Design review of a minibinder against RsbW

The starting design was a 71-residue minibinder of helices and strands, and modelling could not place it reliably on its target, the serine-protein kinase RsbW from Blautia. Every structure and every verdict on binding here came from prediction, not measurement.

Target sequence: MKELLVKATKDGMKIVLNTLDALMDSNNCPMKEKMEFLIAFEELFVNIVHYAYGKDIGYVHVLYEIVSDEENIISLKVQLKDRGAAYNPLAKEDPDITLSAAERKLGGLGIFMAKKFLDDITYERSNDENCLAFQKQFKAA

Starting binder sequence: MSDFFFLTLYIQDYFQEAADLEDGEEISFTANGVIFIVKRDGNKIIIYVKPEDDDEPEILLVQELDEEEEQ

Each mutant was made from and compared with the best design so far, called the parent sequence. Edits were carried forward only when the mutant was predicted to improve on it.

Computed binding for L7A, Q63M and E69K was essentially unaltered. In the mutant's model, binder Ala7 in the first helix made a backbone hydrogen bond to target Glu42, and binder Met63 in the fourth strand lay against target Ile97 and Leu109. Binder Lys69 found no lasting partner. These contacts brought no clear advantage, and the starting design remained the parent sequence.

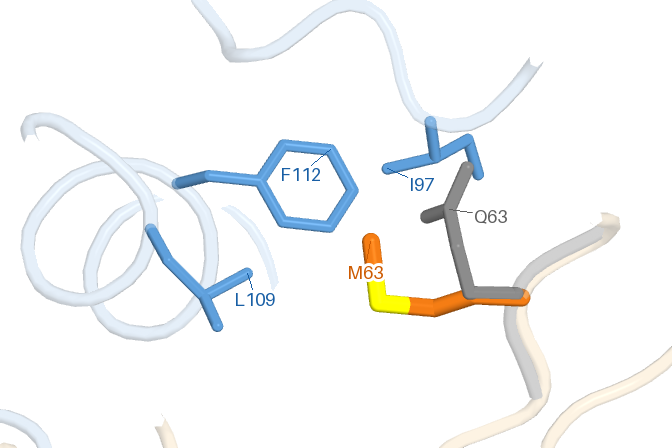
Binder edit Q63M with target Ile97, Leu109 and Phe112, showing the old side chain in gray, the new one in orange and target residues in blue. These views use one predicted model apiece and draw its polar contacts as dashes; the text counts only contacts that most of the models share.

With T8A, E68F and E69F, the binder was expected to bind more avidly. It now had a defined seat, with binder Ala8 resting against target Glu42 and hydrogen bonding to it through the backbone. In the binder's second helix, Phe68 covered target Leu109 and Phe69 grazed target Lys105. Replacing acidic side chains with aromatic rings plausibly suited this partly hydrophobic patch, though no edit was tested alone. All three were kept.

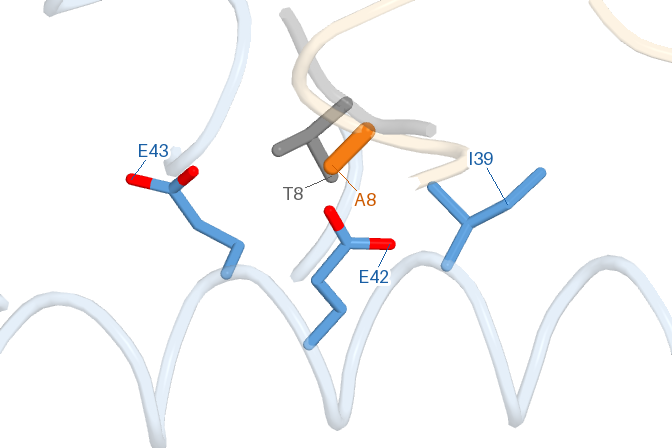
Binder edit T8A with target Ile39, Glu42 and Glu43.

The mutant assessed next carried A19P, Q63V and F69D, and its predicted binding was weaker than that of the parent sequence. Binder Pro19 brushed target Arg104, where alanine had made no stable contact, and binder position 63 traded a light touch on target Phe112 for packing against target Leu99. Binder Asp69 lost the contact with target Lys105. A proline straining the first helix or the loss of the ring could each have been responsible.

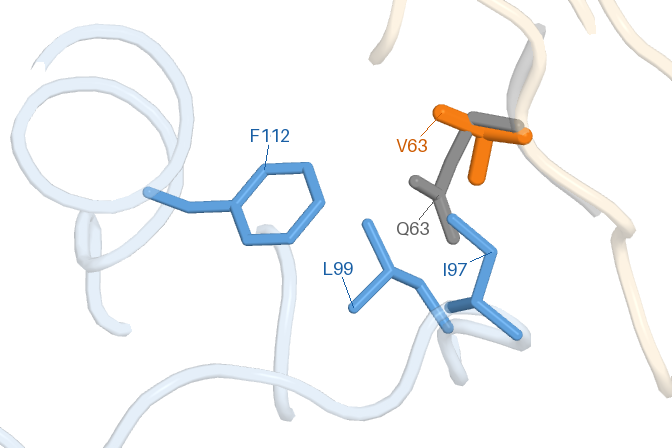
Binder edit Q63V with target Ile97, Leu99 and Phe112.

Together, L9K, I59Y and E70K lowered predicted binding. Beforehand, binder Leu9 had only skimmed target Glu42, binder Ile59 in the fourth strand had made a backbone hydrogen bond to target Lys32, and binder Glu70 in the tail had been free. The mutant could not be placed with confidence, so its contacts offered no explanation.

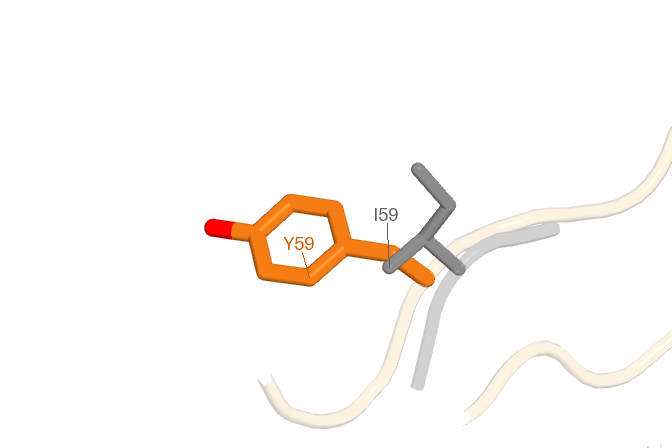
Binder edit I59Y, with no target residue close enough to be drawn.

Relative to the parent sequence, S2N, A8L and L60E made a far poorer predicted binder. Binder Ser2 had been at the edge of target Asn18, binder Ala8 against target Glu42, and binder Leu60 against target Glu36 and Phe117. No dependable arrangement survived the edits. Leucine may have been too large at position 8, and a glutamate at position 60 would have faced both a like charge and a nonpolar ring.

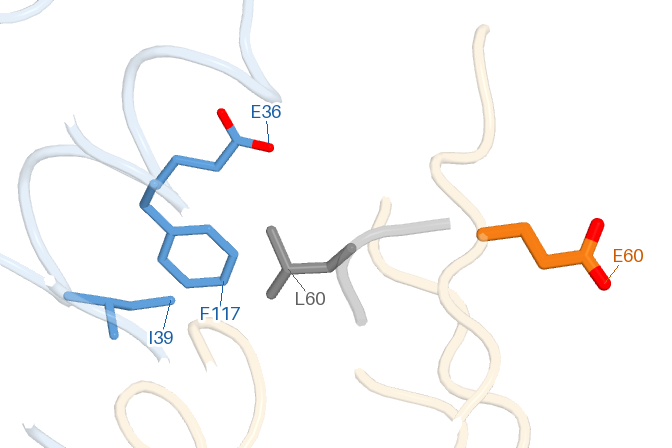
Binder edit L60E, overlaid on the pose of the parent sequence, with target Glu36, Ile39 and Phe117.

Computed binding for F6K, A8K and F36M was far weaker, and the binder's placement became uncertain. Binder Phe6, in the N-terminal loop, had lain across target Lys10, Met13, Lys14 and Glu42, while binder Phe36 in the second strand had met target Met35. A lysine at position 6 may have been repelled by the target's lysines. Binder Lys8 might have paired with target Glu42, but any such attraction did not rescue the combination.

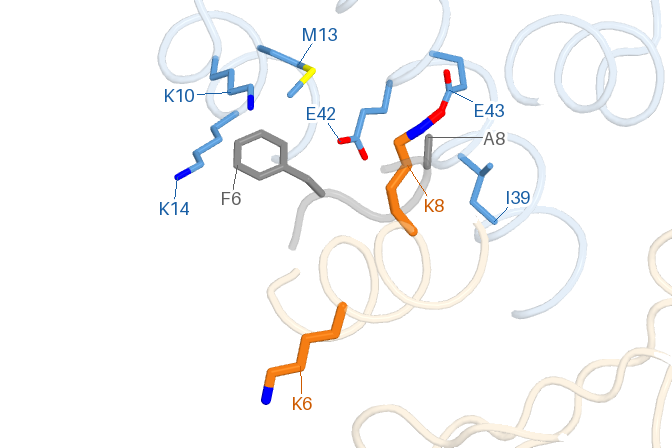
Binder edits A8K and F6K with target Lys10, Met13, Lys14, Ile39, Glu42 and Glu43.

With F5A alone, the binder was expected to bind much as before. Binder Phe5 had made only glancing contact with target Glu42, and the alanine made none that persisted. Farther away, binder Glu67 gained a backbone hydrogen bond to target Lys105, and binder Phe69 settled against target Leu106. The ring at position 5 appeared dispensable, but the parent sequence stayed as it was.

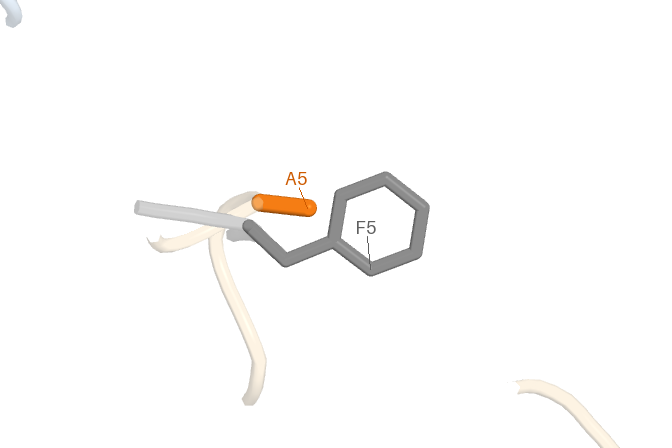
Binder edit F5A, with no target residue near enough to be shown.

For the mutant carrying F6G, P51R and Q63V, predicted binding was stronger than that of the parent sequence. Binder Gly6 gave up the ring's packing and made a backbone hydrogen bond to target Glu42. Its neighbors filled in, with binder Phe5 reaching target Lys10 and Met13, and binder Phe4 reaching target Met35. Binder Arg51 in the third strand stayed on target Met31, and binder Val63 stayed at the fringe of target Phe112. Glycine's flexibility may have let the loop reseat, although the other edits could have contributed. All three were carried forward.

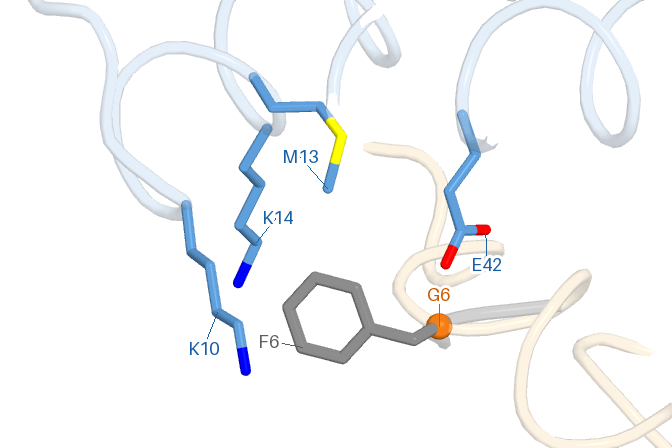
Binder edit F6G with target Lys10, Met13, Lys14 and Glu42.

The edits Q12F, F15L and L60I sharply lowered predicted binding. Binder position 12 still lay against target Leu109. Binder Phe15 had covered target Leu106 and Leu109, whereas the smaller leucine scarcely reached the latter. Binder position 60 left target Glu36 and Phe117 for target Lys32, and binder Ile59 lost its backbone hydrogen bond to that lysine. Even conservative swaps seemed to loosen both helix and strand, suggesting that shape mattered as well as hydrophobicity.

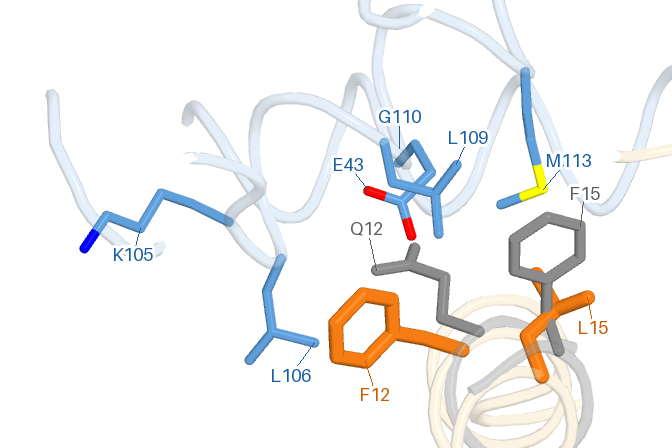
Binder edits Q12F and F15L with target Glu43, Lys105, Leu106, Leu109, Gly110 and Met113.

Compared with the parent sequence, F5L, G6M and F36W gave a much poorer predicted binder with no settled position. Binder Phe5 had rested on target Lys10, Met13 and Lys14, beside the hydrogen bond from binder Gly6 to target Glu42. Methionine may have disfavored that loop conformation, or tryptophan may have been too bulky where binder Phe36 had met target Met35.

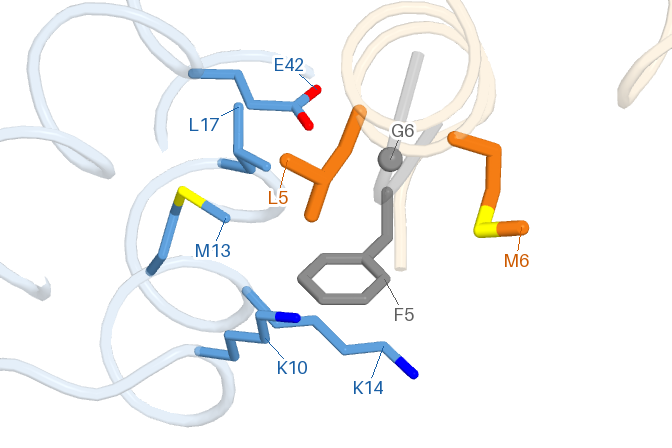
Binder edits F5L and G6M, overlaid on the pose of the parent sequence, with target Lys10, Met13, Lys14, Leu17 and Glu42.

Far weaker binding was computed for F36P, L61I and F69I, and the model yielded no trustworthy complex. Binder Phe36 had contacted target Met35, binder Leu61 had nestled among target Met113, Lys116 and Phe117, and binder Phe69 had leaned on target Lys105 and Leu106. Proline lacks the backbone hydrogen used in strand pairing and may have damaged the sheet, but its effect could not be separated from those of the isoleucines.

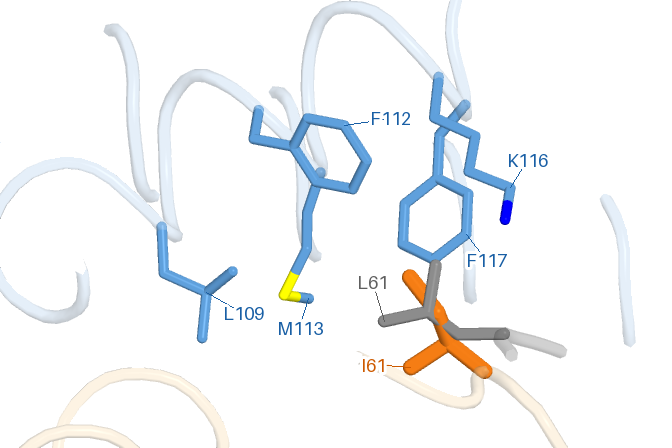
Binder edit L61I with target Leu109, Phe112, Met113, Lys116 and Phe117.

With Q12F and V49A, the binder was expected to bind far less avidly. Binder Gln12 had sat against target Leu109 and binder Val49, in the third strand, against target Met31; the mutant could not be docked reliably. Alanine may have left a gap beside the methionine. Q12F had now appeared in two large predicted losses, which cast suspicion on it without isolating it.

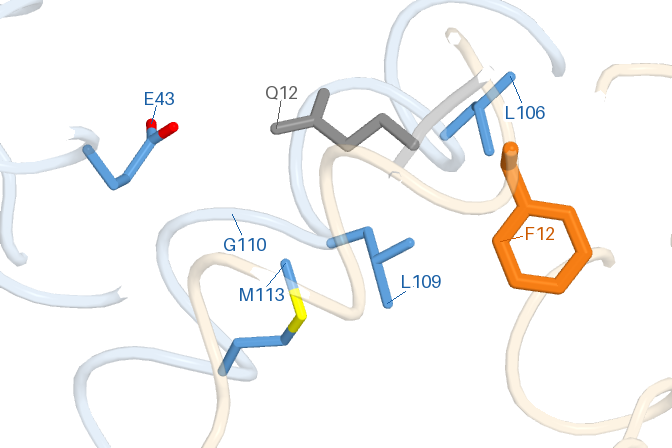
Binder edit Q12F, overlaid on the pose of the parent sequence, with target Glu43, Leu106, Leu109, Gly110 and Met113.

When the F4Y, R51Q and F68W mutant was assessed, its predicted binding was on par with that of the parent sequence. Binder Tyr4 retained target Asp21, Met35 and Leu38 and added Lys34. Binder Trp68 retained target Lys105 and Leu109 and added Gly108 and Phe112, while binder Gln51 remained on target Met31. Both aromatic sites apparently had room for larger rings, but wider contact brought no net gain, and the edits were dropped.

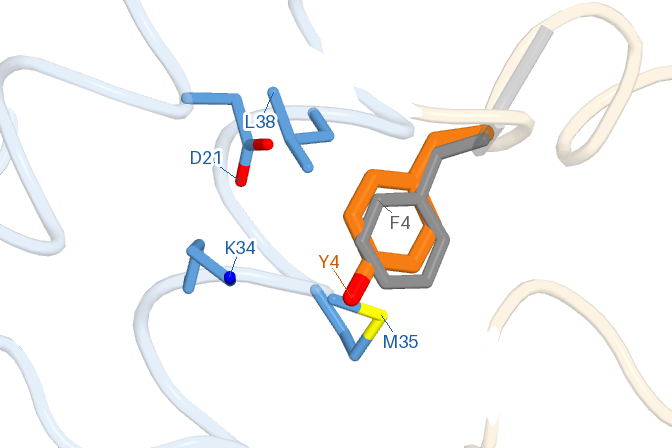
Binder edit F4Y with target Asp21, Lys34, Met35 and Leu38.

In combination, L7T, A8K and F15E greatly lowered predicted binding and left the pose unresolved. Binder Leu7 had lain against target Ile39 and, like binder Ala8, made a backbone hydrogen bond to target Glu42. Binder Phe15 had shielded target Leu106 and Leu109. Polar and charged groups along this face of the first helix were probably costly to bury against the target's aliphatic side chains.

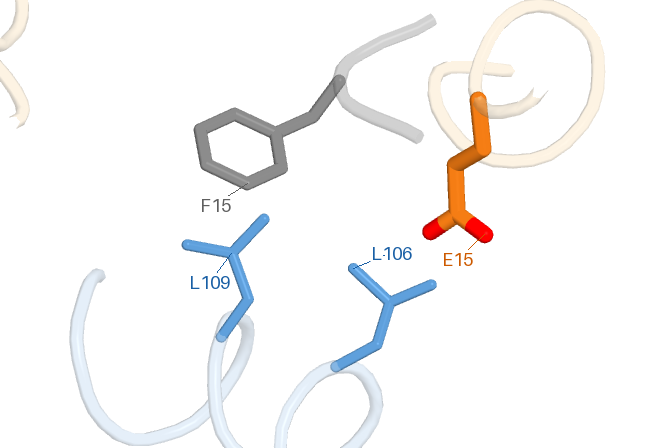
Binder edit F15E, overlaid on the pose of the parent sequence, with target Leu106 and Leu109.

Relative to the parent sequence, M1S made a better predicted binder. Binder Met1, at the tip of the N-terminal loop, had rested on target Asn18, whereas serine held no consistent contact. The gain belonged to this single edit, but the contacts did not explain it. M1S was kept.

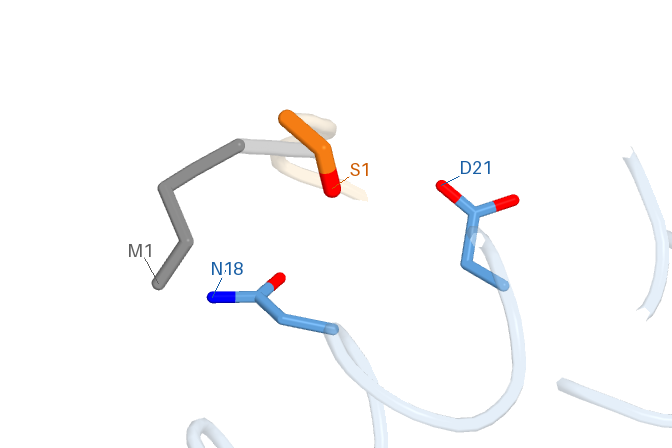
Binder edit M1S with target Asn18 and Asp21.

Tighter binding was computed for F4W and F5A. Binder Trp4 preserved the packing against target Asp21, Met35 and Leu38 and added a hydrogen bond to that aspartate. Binder position 5 shifted from target Lys10 and Met13 to Lys14, and binder Ala8 gained contact with target Glu43. Tryptophan offers a broad nonpolar face and a hydrogen bond donor, a plausible match for a hydrophobic patch with an acidic rim. F5A had been neutral earlier, which pointed toward F4W, although that test had used a different loop sequence. Both edits were carried forward.

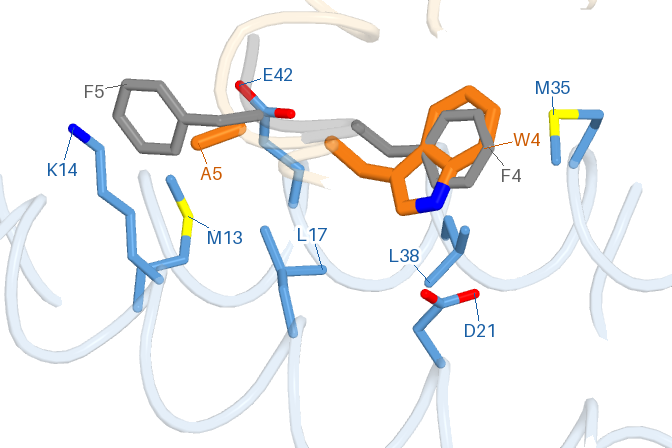
Binder edits F4W and F5A with target Met13, Lys14, Leu17, Asp21, Met35, Leu38 and Glu42.

With S1K, K50E and F68M, the binder was expected to bind much less avidly. Binder position 1 lost faint contacts that serine had by then made with target Asn18 and Asp21, and binder position 50 lost its slight touch on target Met31. Binder Phe68 had engaged target Lys105, Leu106, Leu109 and Phe112, with a backbone hydrogen bond to the lysine, while methionine reached only Leu109. Losing the ring seemed the likeliest cause, though the charge changes could also have mattered.

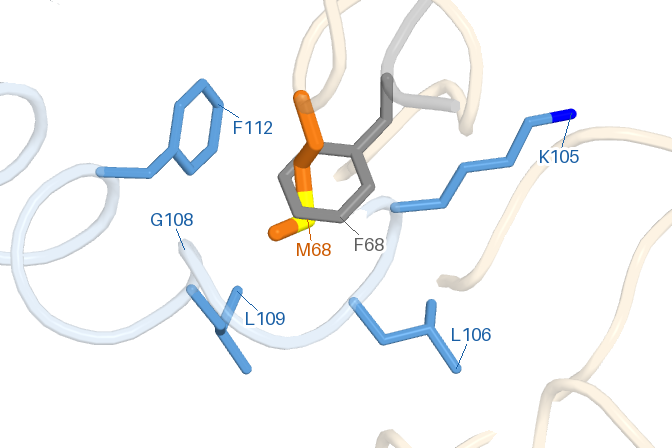
Binder edit F68M with target Lys105, Leu106, Gly108, Leu109 and Phe112.

For the D3K, Q16M and Q71N mutant, predicted binding was about level with that of the parent sequence. Binder position 3 moved its light contact from target Lys14 and Asn18 to Asn18 and Asp21. Binder Met16 lay on target Leu106 as glutamine had, and the previously free binder position 71 brushed target Lys105. Binder Ser2 gained packing with target Lys14 and a hydrogen bond to target Asn18. Target Leu106 picked up binder Gln12 but lost binder Phe15 and Phe69. Gains and losses may have cancelled, and the edits were not kept.

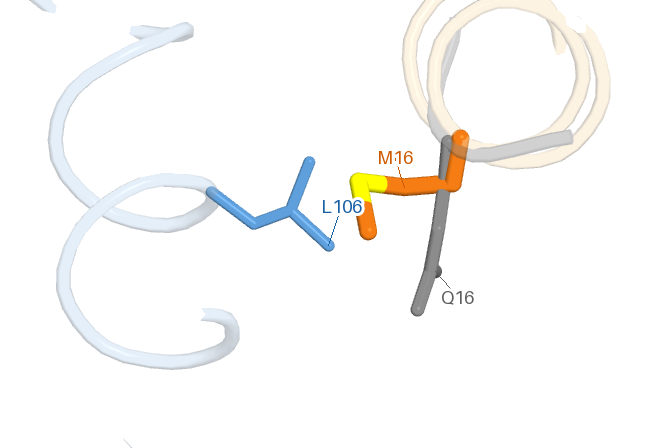
Binder edit Q16M with target Leu106.

The best design overall was the one produced by F4W and F5A, carrying M1S, F4W, F5A, F6G, T8A, P51R, Q63V, E68F and E69F. Its predicted binding was far better than that of the starting design, and its interface was modelled with confidence.

Final binder sequence: SSDWAGLALYIQDYFQEAADLEDGEEISFTANGVIFIVKRDGNKIIIYVKREDDDEPEILLVVELDEFFEQ

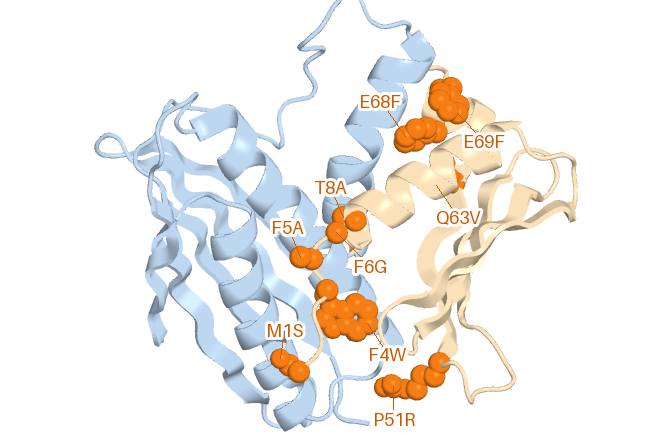
The whole final complex, with the target in pale blue, the binder in pale orange and the side chains that differ from the start as orange spheres.

The predictions favored a binder that covered the target's helical surface with well-fitted hydrophobic side chains and hydrogen bonded to its acidic residues. In the binder's N-terminal loop, that meant tryptophan at position 4, facing target Asp21, Met35 and Leu38, with serine preferred at position 1 and alanine sufficient at position 5. Binder Gly6, Leu7 and Ala8 held target Glu42 through backbone hydrogen bonds. Along the first helix, binder Ile11 met target Ile39 and Met113, binder Gln12 hydrogen bonded to target Glu43, and binder Phe15 joined the binder's rings at positions 68 and 69 around target Leu106 and Leu109. On the strands, the favored design kept nonpolar Val34, Phe36 and Val49 over the patch formed by target Met31 and Met35, and its Leu60 and Leu61 against target Phe117.

The predictions disfavored mutants with long side chains at binder position 8, phenylalanine at 12, acidic residues at 15, 60 or 69, nonaromatic replacements at 15, 36 or 68, isoleucine at 60 or 61, or proline at 19 or 36. Each of these appeared alongside other edits, so they remained cautions rather than isolated effects.